# Substitutions in an antibody Fv against a DUF4144 protein

Target, a DUF4144 domain-containing protein from Thaumasiovibrio subtropicus: MIGTPQWPCILKLEGDDELLYLHDAQTFVDECKALMTTAGDRVIDSMGQSYSIDLNGEDTPILSPLKTVYTAYQLSQLIQAHEFSKAQVCLTKIQFAAVADAIAALAFSE

Starting Fv: VH: EVKLQESGPSLVKPSQTLSLTCSVTGDSSKSKFMSWIRQFPGNRLEYMGFVHVGMSPDYNPSLKSRISITRDTSKNQYYLDLNSVTTEDTAVYYCANNGFVYWGQGTTVTVSS VL: DIELTQSPATLSVTPGNSVSISCRASQSVYHEQYGNGLFWYQQKSHESPRLLIKYASTLASGIPSRFSGSGSGTDFTLSINSVETEDLAVYFCQQITEDNITFGGGTKLEIK

Predicted complex (target, then binder):
Amino acid sequence: MIGTPQWPCILKLEGDDELLYLHDAQTFVDECKALMTTAGDRVIDSMGQSYSIDLNGEDTPILSPLKTVYTAYQLSQLIQAHEFSKAQVCLTKIQFAAVADAIAALAFSE
Amino acid sequence: EVKLQESGPSLVKPSQTLSLTCSVTGDSSKSKFMSWIRQFPGNRLEYMGFVHVGMSPDYNPSLKSRISITRDTSKNQYYLDLNSVTTEDTAVYYCANNGFVYWGQGTTVTVSS
Amino acid sequence: DIELTQSPATLSVTPGNSVSISCRASQSVYHEQYGNGLFWYQQKSHESPRLLIKYASTLASGIPSRFSGSGSGTDFTLSINSVETEDLAVYFCQQITEDNITFGGGTKLEIK
């Protein structure tokens, strides 16, 4: 695997405001098998590092680091859009102090 | 579906701290995000603040020096503390989810000496 | 702070007639991504508020189609076509913006 993201991560599909929570590398692989990814799709790790998704190996997707590093503000905007996609209401006062906090907020209590 | 229930004292003396609890049952995924709102005699509604997993609470600036909103994830409960109350804090207190779609029943608090 | 002014304060109507309630914001509630952050609520006696309208014009789930919302920027209207007796309530507008969250003063709808 090229790139070693800081887990947990989020998966942002191009054109879709609903974010997917990726606890670990196996969760990432499982989601890629369930979804048809595109060149515009991104993984964002707990440090804000973004990754592109490539099918470079046999049946195993590869994460390649991009130049873009997301800020806590940018992640907060992604969380707002995610909440809006689910509830059709968004509290635009949602703001996180760190990227890791924003990603952790997507984890479901079950 | 989510159900919200406020609880706490119905009478508080001036200068004391008003402490309320919002208990959540049902679909806990709908309760990541909790707001507090109060309704004064005469129907006026005032947003007080909210708390979300992973973020510092947001407060109405008019209350920021006296208010604390916290969460206990293990009990699925949210708490409101309002310090140094006066008779002007007499109101019905509600909790509501992030979209203000589900509101609790409300609890009436009277501040009187 | 964004102030919301509702008018009228009280409105009396015969069942079957239509009514409109105004909410005017002291500054725009528009968000480029989400639209007009303006919401309408119904509160019946001894009940908590019930969401009617989202983002100025989108009907909330389970709300009868006789309710509708319109407007943009600073001027908004809640309309109730063919008022029914169960519509007796106080109606509130609310705005949600990045800066704050505020409510209008309410409009009491009375049924004659």

The site spans a helix around Glu83, the Gln88–Phe96 loop and a helix carrying Ala105 and Phe108. Binder residues are marked HC (heavy chain) or LC (light chain), numbered sequentially along each; unmarked residues are the target's. Every structure and binding effect here is computed, not measured.

Each trial is compared with the working design, the best so far, which changes only when substitutions are kept.

## Trial 1: HC p.Asn98Phe + LC p.Phe39Tyr

What do aromatic substitutions in CDR-H3 and CDR-L1 do?

Result: Predicted affinity falls. HC Asn98 grazes Glu83 and Leu91, and LC Phe39 rests on Val89. The variant cannot be placed reliably, so contacts offer no explanation.

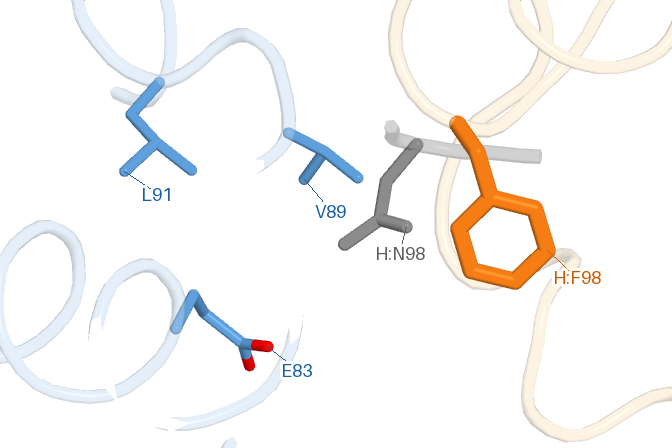
HC p.Asn98Phe near Glu83, Val89 and Leu91, with the old side chain gray, the new orange and target residues blue. In every panel, a dashed line is a polar contact in that particular model; some don't hold up in repeat predictions, and the text doesn't count them.

## Trial 2: HC p.Phe50Tyr + LC p.Phe39Leu

What happens when two phenylalanines change?

Result: The pair is expected to hurt greatly. The original rings meet Lys93 and Ile94 (HC Phe50) and Val89 (LC Phe39); their replacements' positions are too uncertain to interpret.

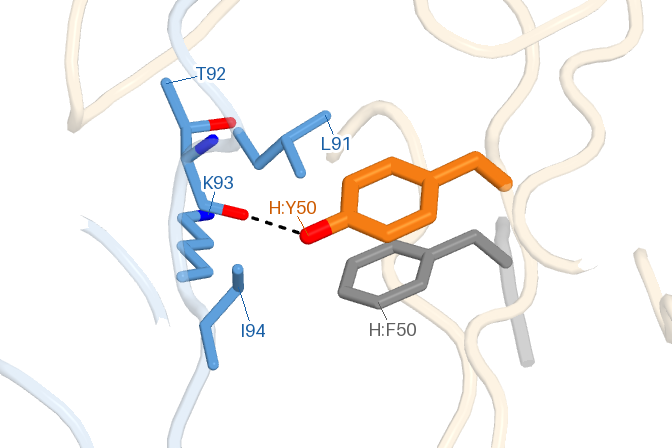
HC p.Phe50Tyr beside the Leu91–Ile94 stretch.

## Trial 3: HC p.His52Phe

How does a nonpolar ring fare in CDR-H2?

Result: Predicted affinity rises, and the substitution is kept. Histidine packs only against Ile94, while phenylalanine also reaches Ile79, Glu83 and Phe96. Covering this mostly hydrophobic patch probably outweighs contacts lost elsewhere with Gln95 and Val89.

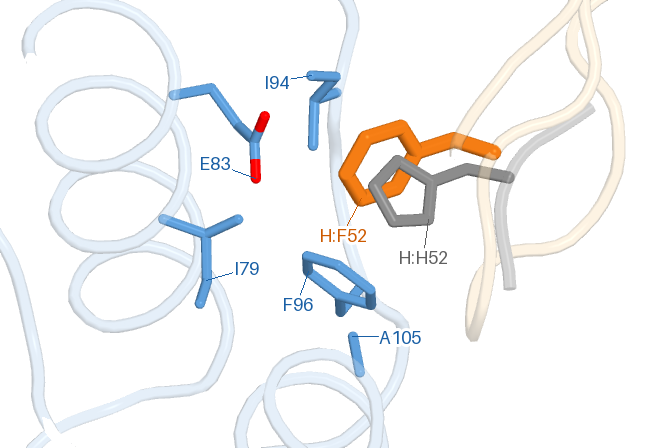
HC p.His52Phe with Ile79, Glu83, Ile94 and Phe96.

## Trial 4: HC p.Ser29Gly + HC p.Asn98Asp + LC p.Glu98Asp

What follows from a glycine and two aspartates?

Result: Predicted affinity is about level. Both HC positions have marginal contact at most, before and after. LC Asp98 drops glutamate's backbone hydrogen bond to Lys93 but preserves the bond and packing with Thr92.

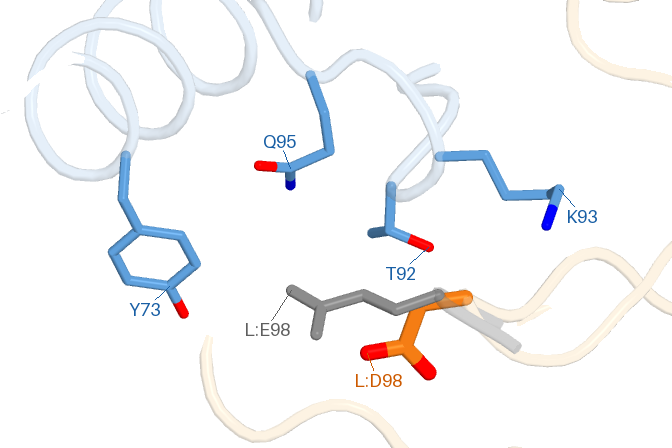
LC p.Glu98Asp near Thr92, Lys93 and Gln95.

## Trial 5: HC p.Val53Pro + LC p.Gly37Gln

What do proline in CDR-H2 and glutamine in CDR-L1 bring?

Result: They are expected to help, and both are kept. HC Pro53 retains valine's contacts with Ala105 and Phe108 and may stiffen its loop. LC Gln37 packs against and hydrogen-bonds to Thr92, where glycine has no lasting contact. Either could be responsible.

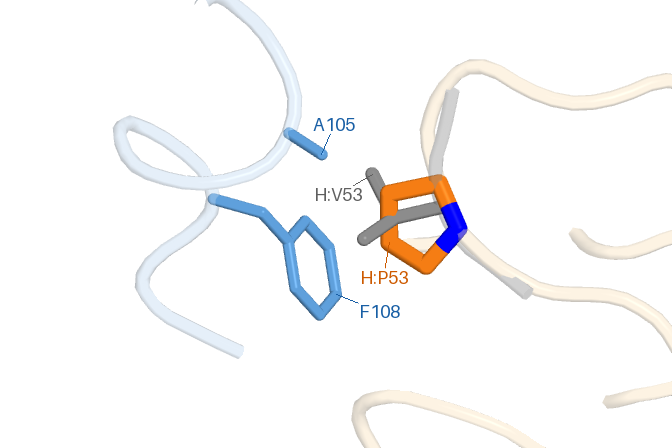
HC p.Val53Pro with Ala105 and Phe108.

## Trial 6: HC p.Phe50Ile + LC p.Ile101Leu

How do these hydrophobic exchanges fare?

Result: Predicted affinity falls sharply. HC Phe50 lies against Leu91, Lys93 and Ile94, but isoleucine only brushes the first two. LC Leu101 preserves packing with Lys93, making the missing ring the likelier cause.

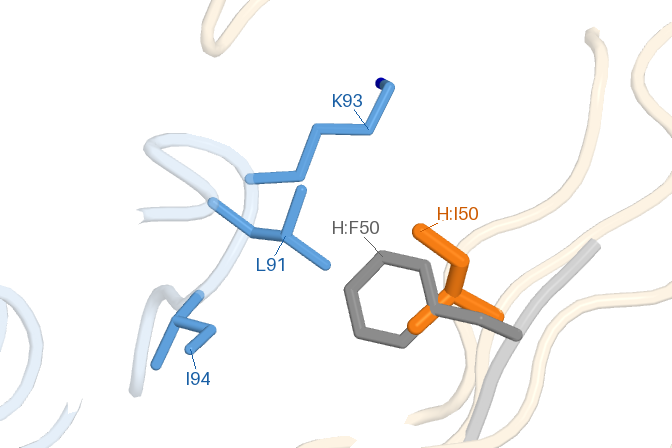
HC p.Phe50Ile with Leu91, Lys93 and Ile94.

## Trial 7: LC p.Asp99Glu

What does lengthening an acid in CDR-L3 do?

Result: Little change in affinity is expected. The backbone hydrogen bond to Lys93 fades to a light touch, perhaps offset by new contacts between HC Phe33 and Glu83, and LC Glu98 and Gln95.

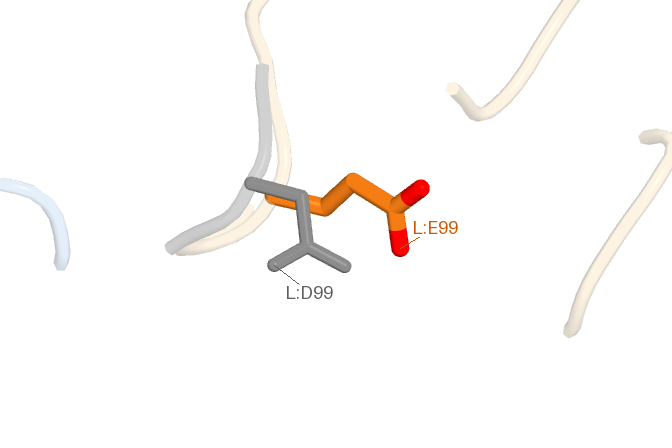
LC p.Asp99Glu, with no target residue close enough to draw.

## Trial 8: HC p.Phe50Leu + HC p.Asn98Lys + HC p.Gly99Lys

What is the effect of a leucine and two lysines?

Result: Predicted affinity falls steeply. HC Lys99, unlike glycine, forms a salt bridge with Glu83 and packs against Val89 and Leu91. However, HC Lys98 finds no stable partner and HC Leu50 merely skims Lys93. Losing the ring's packing may dominate.

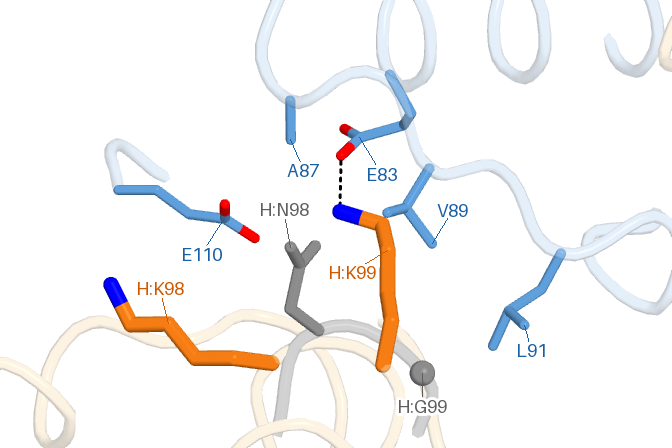
HC p.Asn98Lys + HC p.Gly99Lys near Glu83, Ala87, Val89 and Leu91.

## Trial 9: HC p.Phe100Ile + LC p.Tyr34Arg

What happens when aromatics in CDR-H3 and CDR-L1 are replaced?

Result: This is expected to hurt. HC Ile100 still meets Leu91. LC Tyr34 contacts Gln80, Phe84, Cys90 and Thr92 and hydrogen-bonds to the Ala81 backbone; arginine retains only Thr92, a plausible cause. LC Gln37 also loses Thr92.

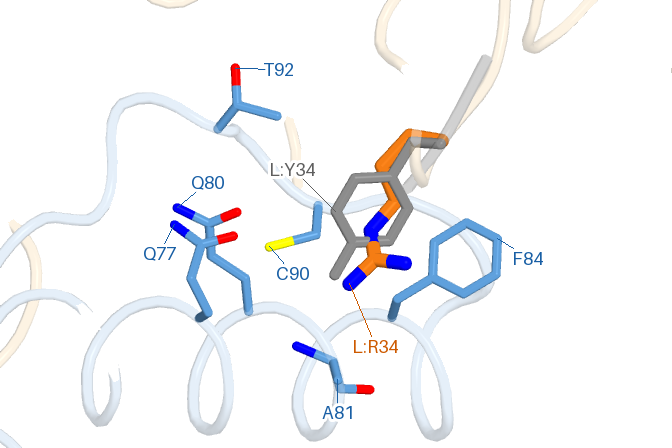
LC p.Tyr34Arg with Ala81, Phe84, Cys90 and Thr92.

## Trial 10: HC p.Asn98Leu + LC p.Gln33Lys

How does exchanging two amides turn out?

Result: Predicted affinity rises, so both are kept. HC Leu98 turns asparagine's faint contact with Ala87 into nonpolar packing. LC Lys33 just reaches Asp17 and Ala81, where glutamine has no consistent partner. Their contributions cannot be separated.

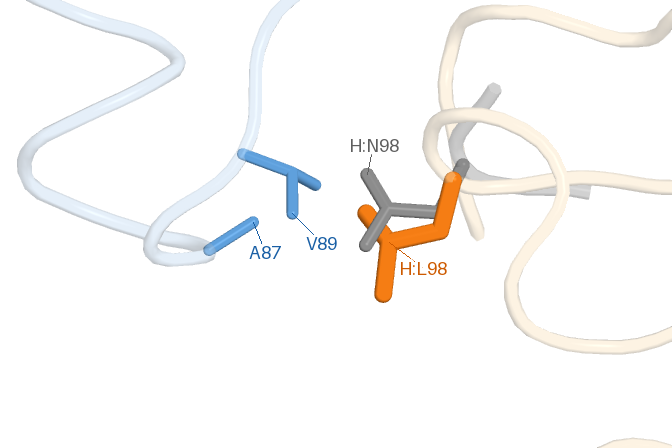
HC p.Asn98Leu with Ala87 and Val89.

## Trial 11: HC p.Ser29Phe + HC p.Leu98Ile + LC p.His31Phe

What do two rings and a leucine isomer change?

Result: They are expected to hurt. LC Phe31 sits closer against Thr92 than histidine, while HC Phe29 stays peripheral. HC Ile98 loses Ala87, HC Phe50 loses Leu91 and Ile94, and LC Gln37 loses its hydrogen bond. Any of these losses could matter.

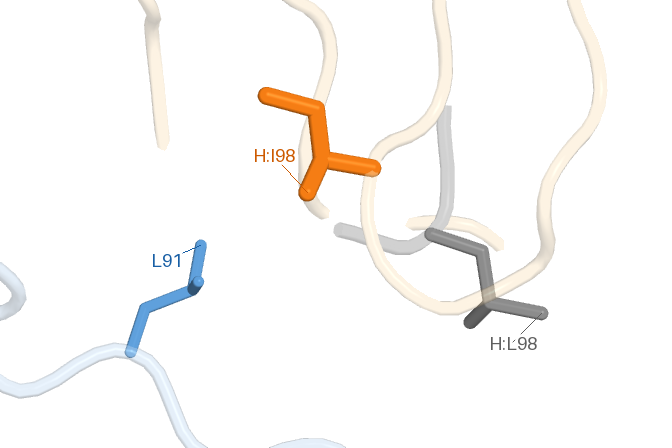
HC p.Leu98Ile near Leu91, with the old binder laid onto the new pose.

## Trial 12: LC p.Tyr34Met

How does methionine compare with tyrosine in CDR-L1?

Result: Predicted affinity falls. Methionine holds Cys90 and Thr92 but loses Phe84 and the Ala81 hydrogen bond, and LC Gln37's bond to Thr92 disappears too. This lone substitution suggests that tyrosine's ring and hydroxyl suit the spot.

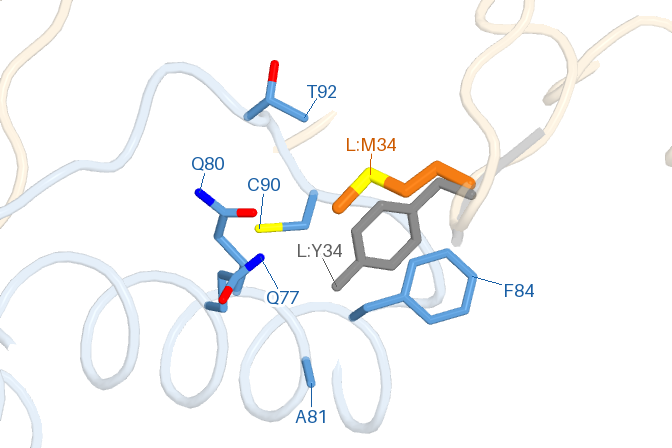
LC p.Tyr34Met with Ala81, Phe84, Cys90 and Thr92.

## Trial 13: LC p.Tyr34Lys + LC p.Tyr55Met

What if tyrosines in CDR-L1 and CDR-L2 change together?

Result: The pair is expected to hurt badly. LC Lys34 hydrogen-bonds to Gln80 but gives up Ala81, Phe84 and Thr92. LC Met55 retains Phe84 but loses Val89 and the bond to Cys90's backbone. New contacts elsewhere, with Ala87 and Val89, apparently cannot compensate.

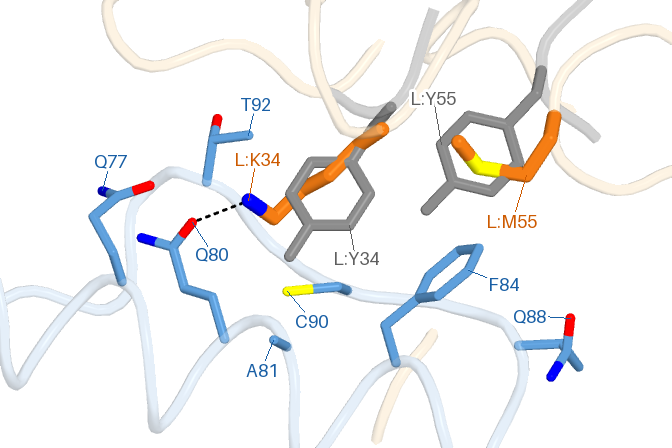
LC p.Tyr34Lys + LC p.Tyr55Met near Gln80, Ala81, Phe84 and Cys90.

## Trial 14: HC p.Gly99Tyr + HC p.Phe100Tyr + LC p.Asp99Glu

What do two CDR-H3 tyrosines and a longer acid do?

Result: Predicted affinity rises, and all three are kept. Where glycine only grazes Leu91, HC Tyr99 hydrogen-bonds to Glu83 and nestles among Ala87, Val89, Cys90, Leu91 and Ile94. It is the likeliest contributor, since HC Tyr100 and LC Glu99 loosen their contacts with Leu91 and Lys93, respectively.

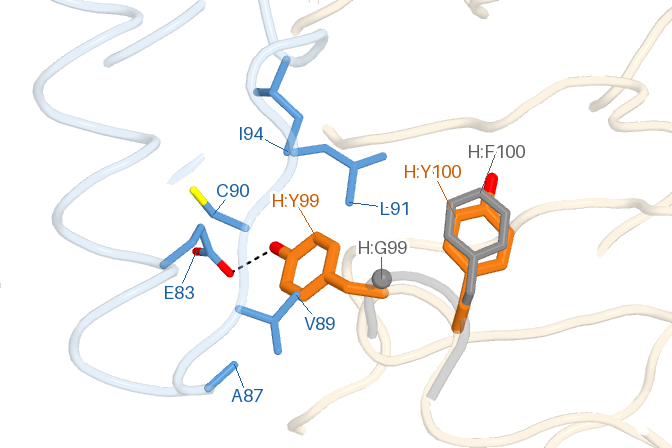
HC p.Gly99Tyr + HC p.Phe100Tyr with Glu83, Val89, Leu91 and Ile94.

## Trial 15: HC p.Ser31Ile + HC p.Tyr99Gly

How do isoleucine in CDR-H1 and glycine in CDR-H3 fare?

Result: They are expected to hurt. HC Gly99 forfeits tyrosine's packing and hydrogen bond, leaving only a brush with Val89. That seems the greater loss, though HC Ile31 also drops serine's slight contact with Phe108.

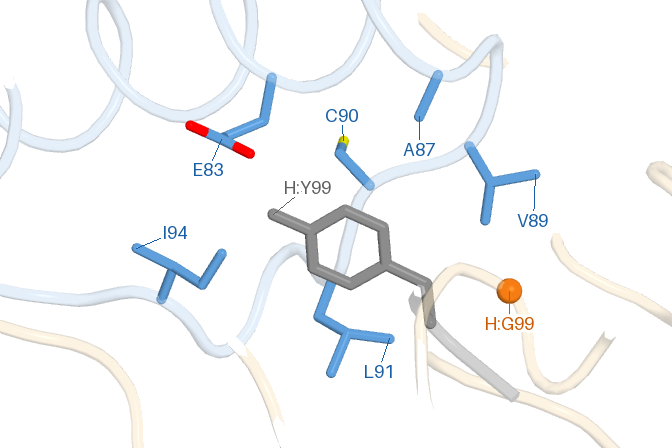
HC p.Tyr99Gly with Glu83, Val89, Leu91 and Ile94.

## Trial 16: HC p.Phe50Tyr + HC p.Gly54Lys

What follows from adding a hydroxyl and a charge to CDR-H2?

Result: Predicted affinity falls. HC Tyr50 gains a hydrogen bond to the Lys93 backbone but loses Ile94. HC Lys54 packs against Asp101, Ala104 and Ala105, where glycine hardly makes contact. The contacts do not clearly explain the decline.

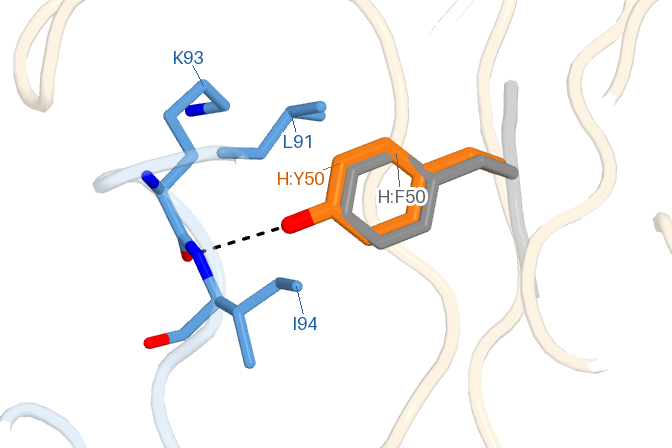
HC p.Phe50Tyr with Leu91, Lys93 and Ile94.

## Trial 17: HC p.Ser31Ala

What does removing a CDR-H1 hydroxyl do?

Result: It is expected to hurt. Both residues only skim Phe108, so the effect may be indirect. HC Phe50 loses Leu91, HC Phe52 loses Ile79, and HC Tyr99 trades its Glu83 hydrogen bond for backbone bonds with Gln88 and Val89.

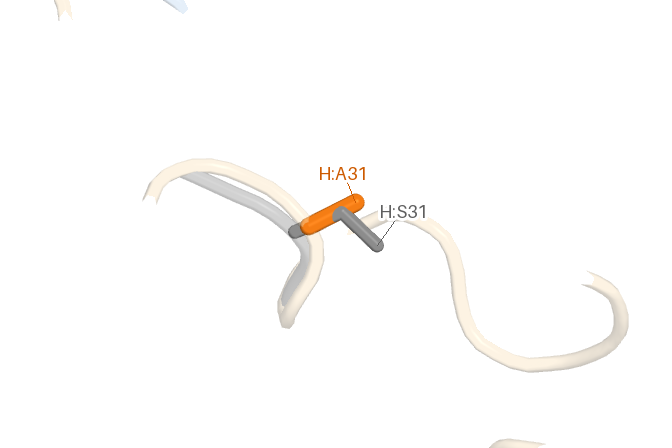
HC p.Ser31Ala, with no target residue near enough to show.

## The final design

The best design comes from trial 14, with a confidently modelled interface and predicted affinity far above the start. It carries HC p.His52Phe + HC p.Val53Pro + HC p.Asn98Leu + HC p.Gly99Tyr + HC p.Phe100Tyr + LC p.Gln33Lys + LC p.Gly37Gln + LC p.Asp99Glu.

Final Fv: VH: EVKLQESGPSLVKPSQTLSLTCSVTGDSSKSKFMSWIRQFPGNRLEYMGFVFPGMSPDYNPSLKSRISITRDTSKNQYYLDLNSVTTEDTAVYYCANLYYVYWGQGTTVTVSS VL: DIELTQSPATLSVTPGNSVSISCRASQSVYHEKYGNQLFWYQQKSHESPRLLIKYASTLASGIPSRFSGSGSGTDFTLSINSVETEDLAVYFCQQITEENITFGGGTKLEIK

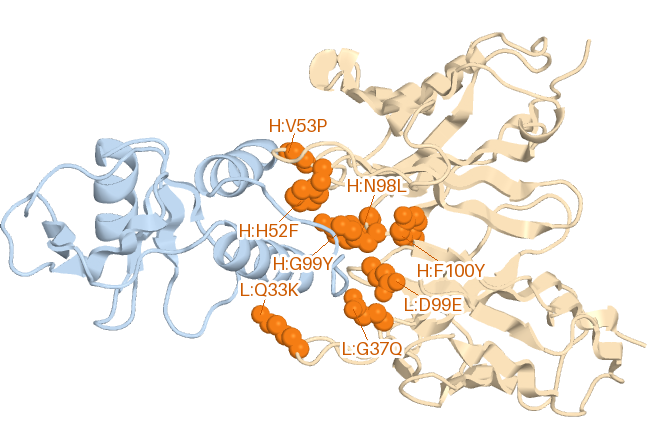
The final complex, target pale blue and binder pale orange, with side chains that differ from the start as orange spheres.

## What this target wants from a binder

The predictions favor aromatic side chains around the Val89–Phe96 stretch and the neighboring helix. HC Phe50 covers Leu91, Lys93 and Ile94, while HC Phe52 spans Ile79, Ile94 and Phe96. Tyrosines combine packing with hydrogen bonds: HC Tyr99 to Glu83, LC Tyr34 to the Ala81 backbone and LC Tyr55 to the Cys90 backbone.

Polar support comes from LC Gln37 and LC Glu98 at Thr92, and from salt bridges joining HC Asp58 to Lys93 and HC Lys32 to Glu83. Compact, nonpolar HC Pro53 meets Ala105 and Phe108.

The predictions argue against replacing LC Tyr34 with a flexible side chain or HC Ser31 with alanine. Every variant replacing HC Phe50 or LC Phe39 also fares worse, though always alongside other substitutions. A new salt bridge or hydrogen bond is no assurance of higher predicted affinity when ring packing is lost.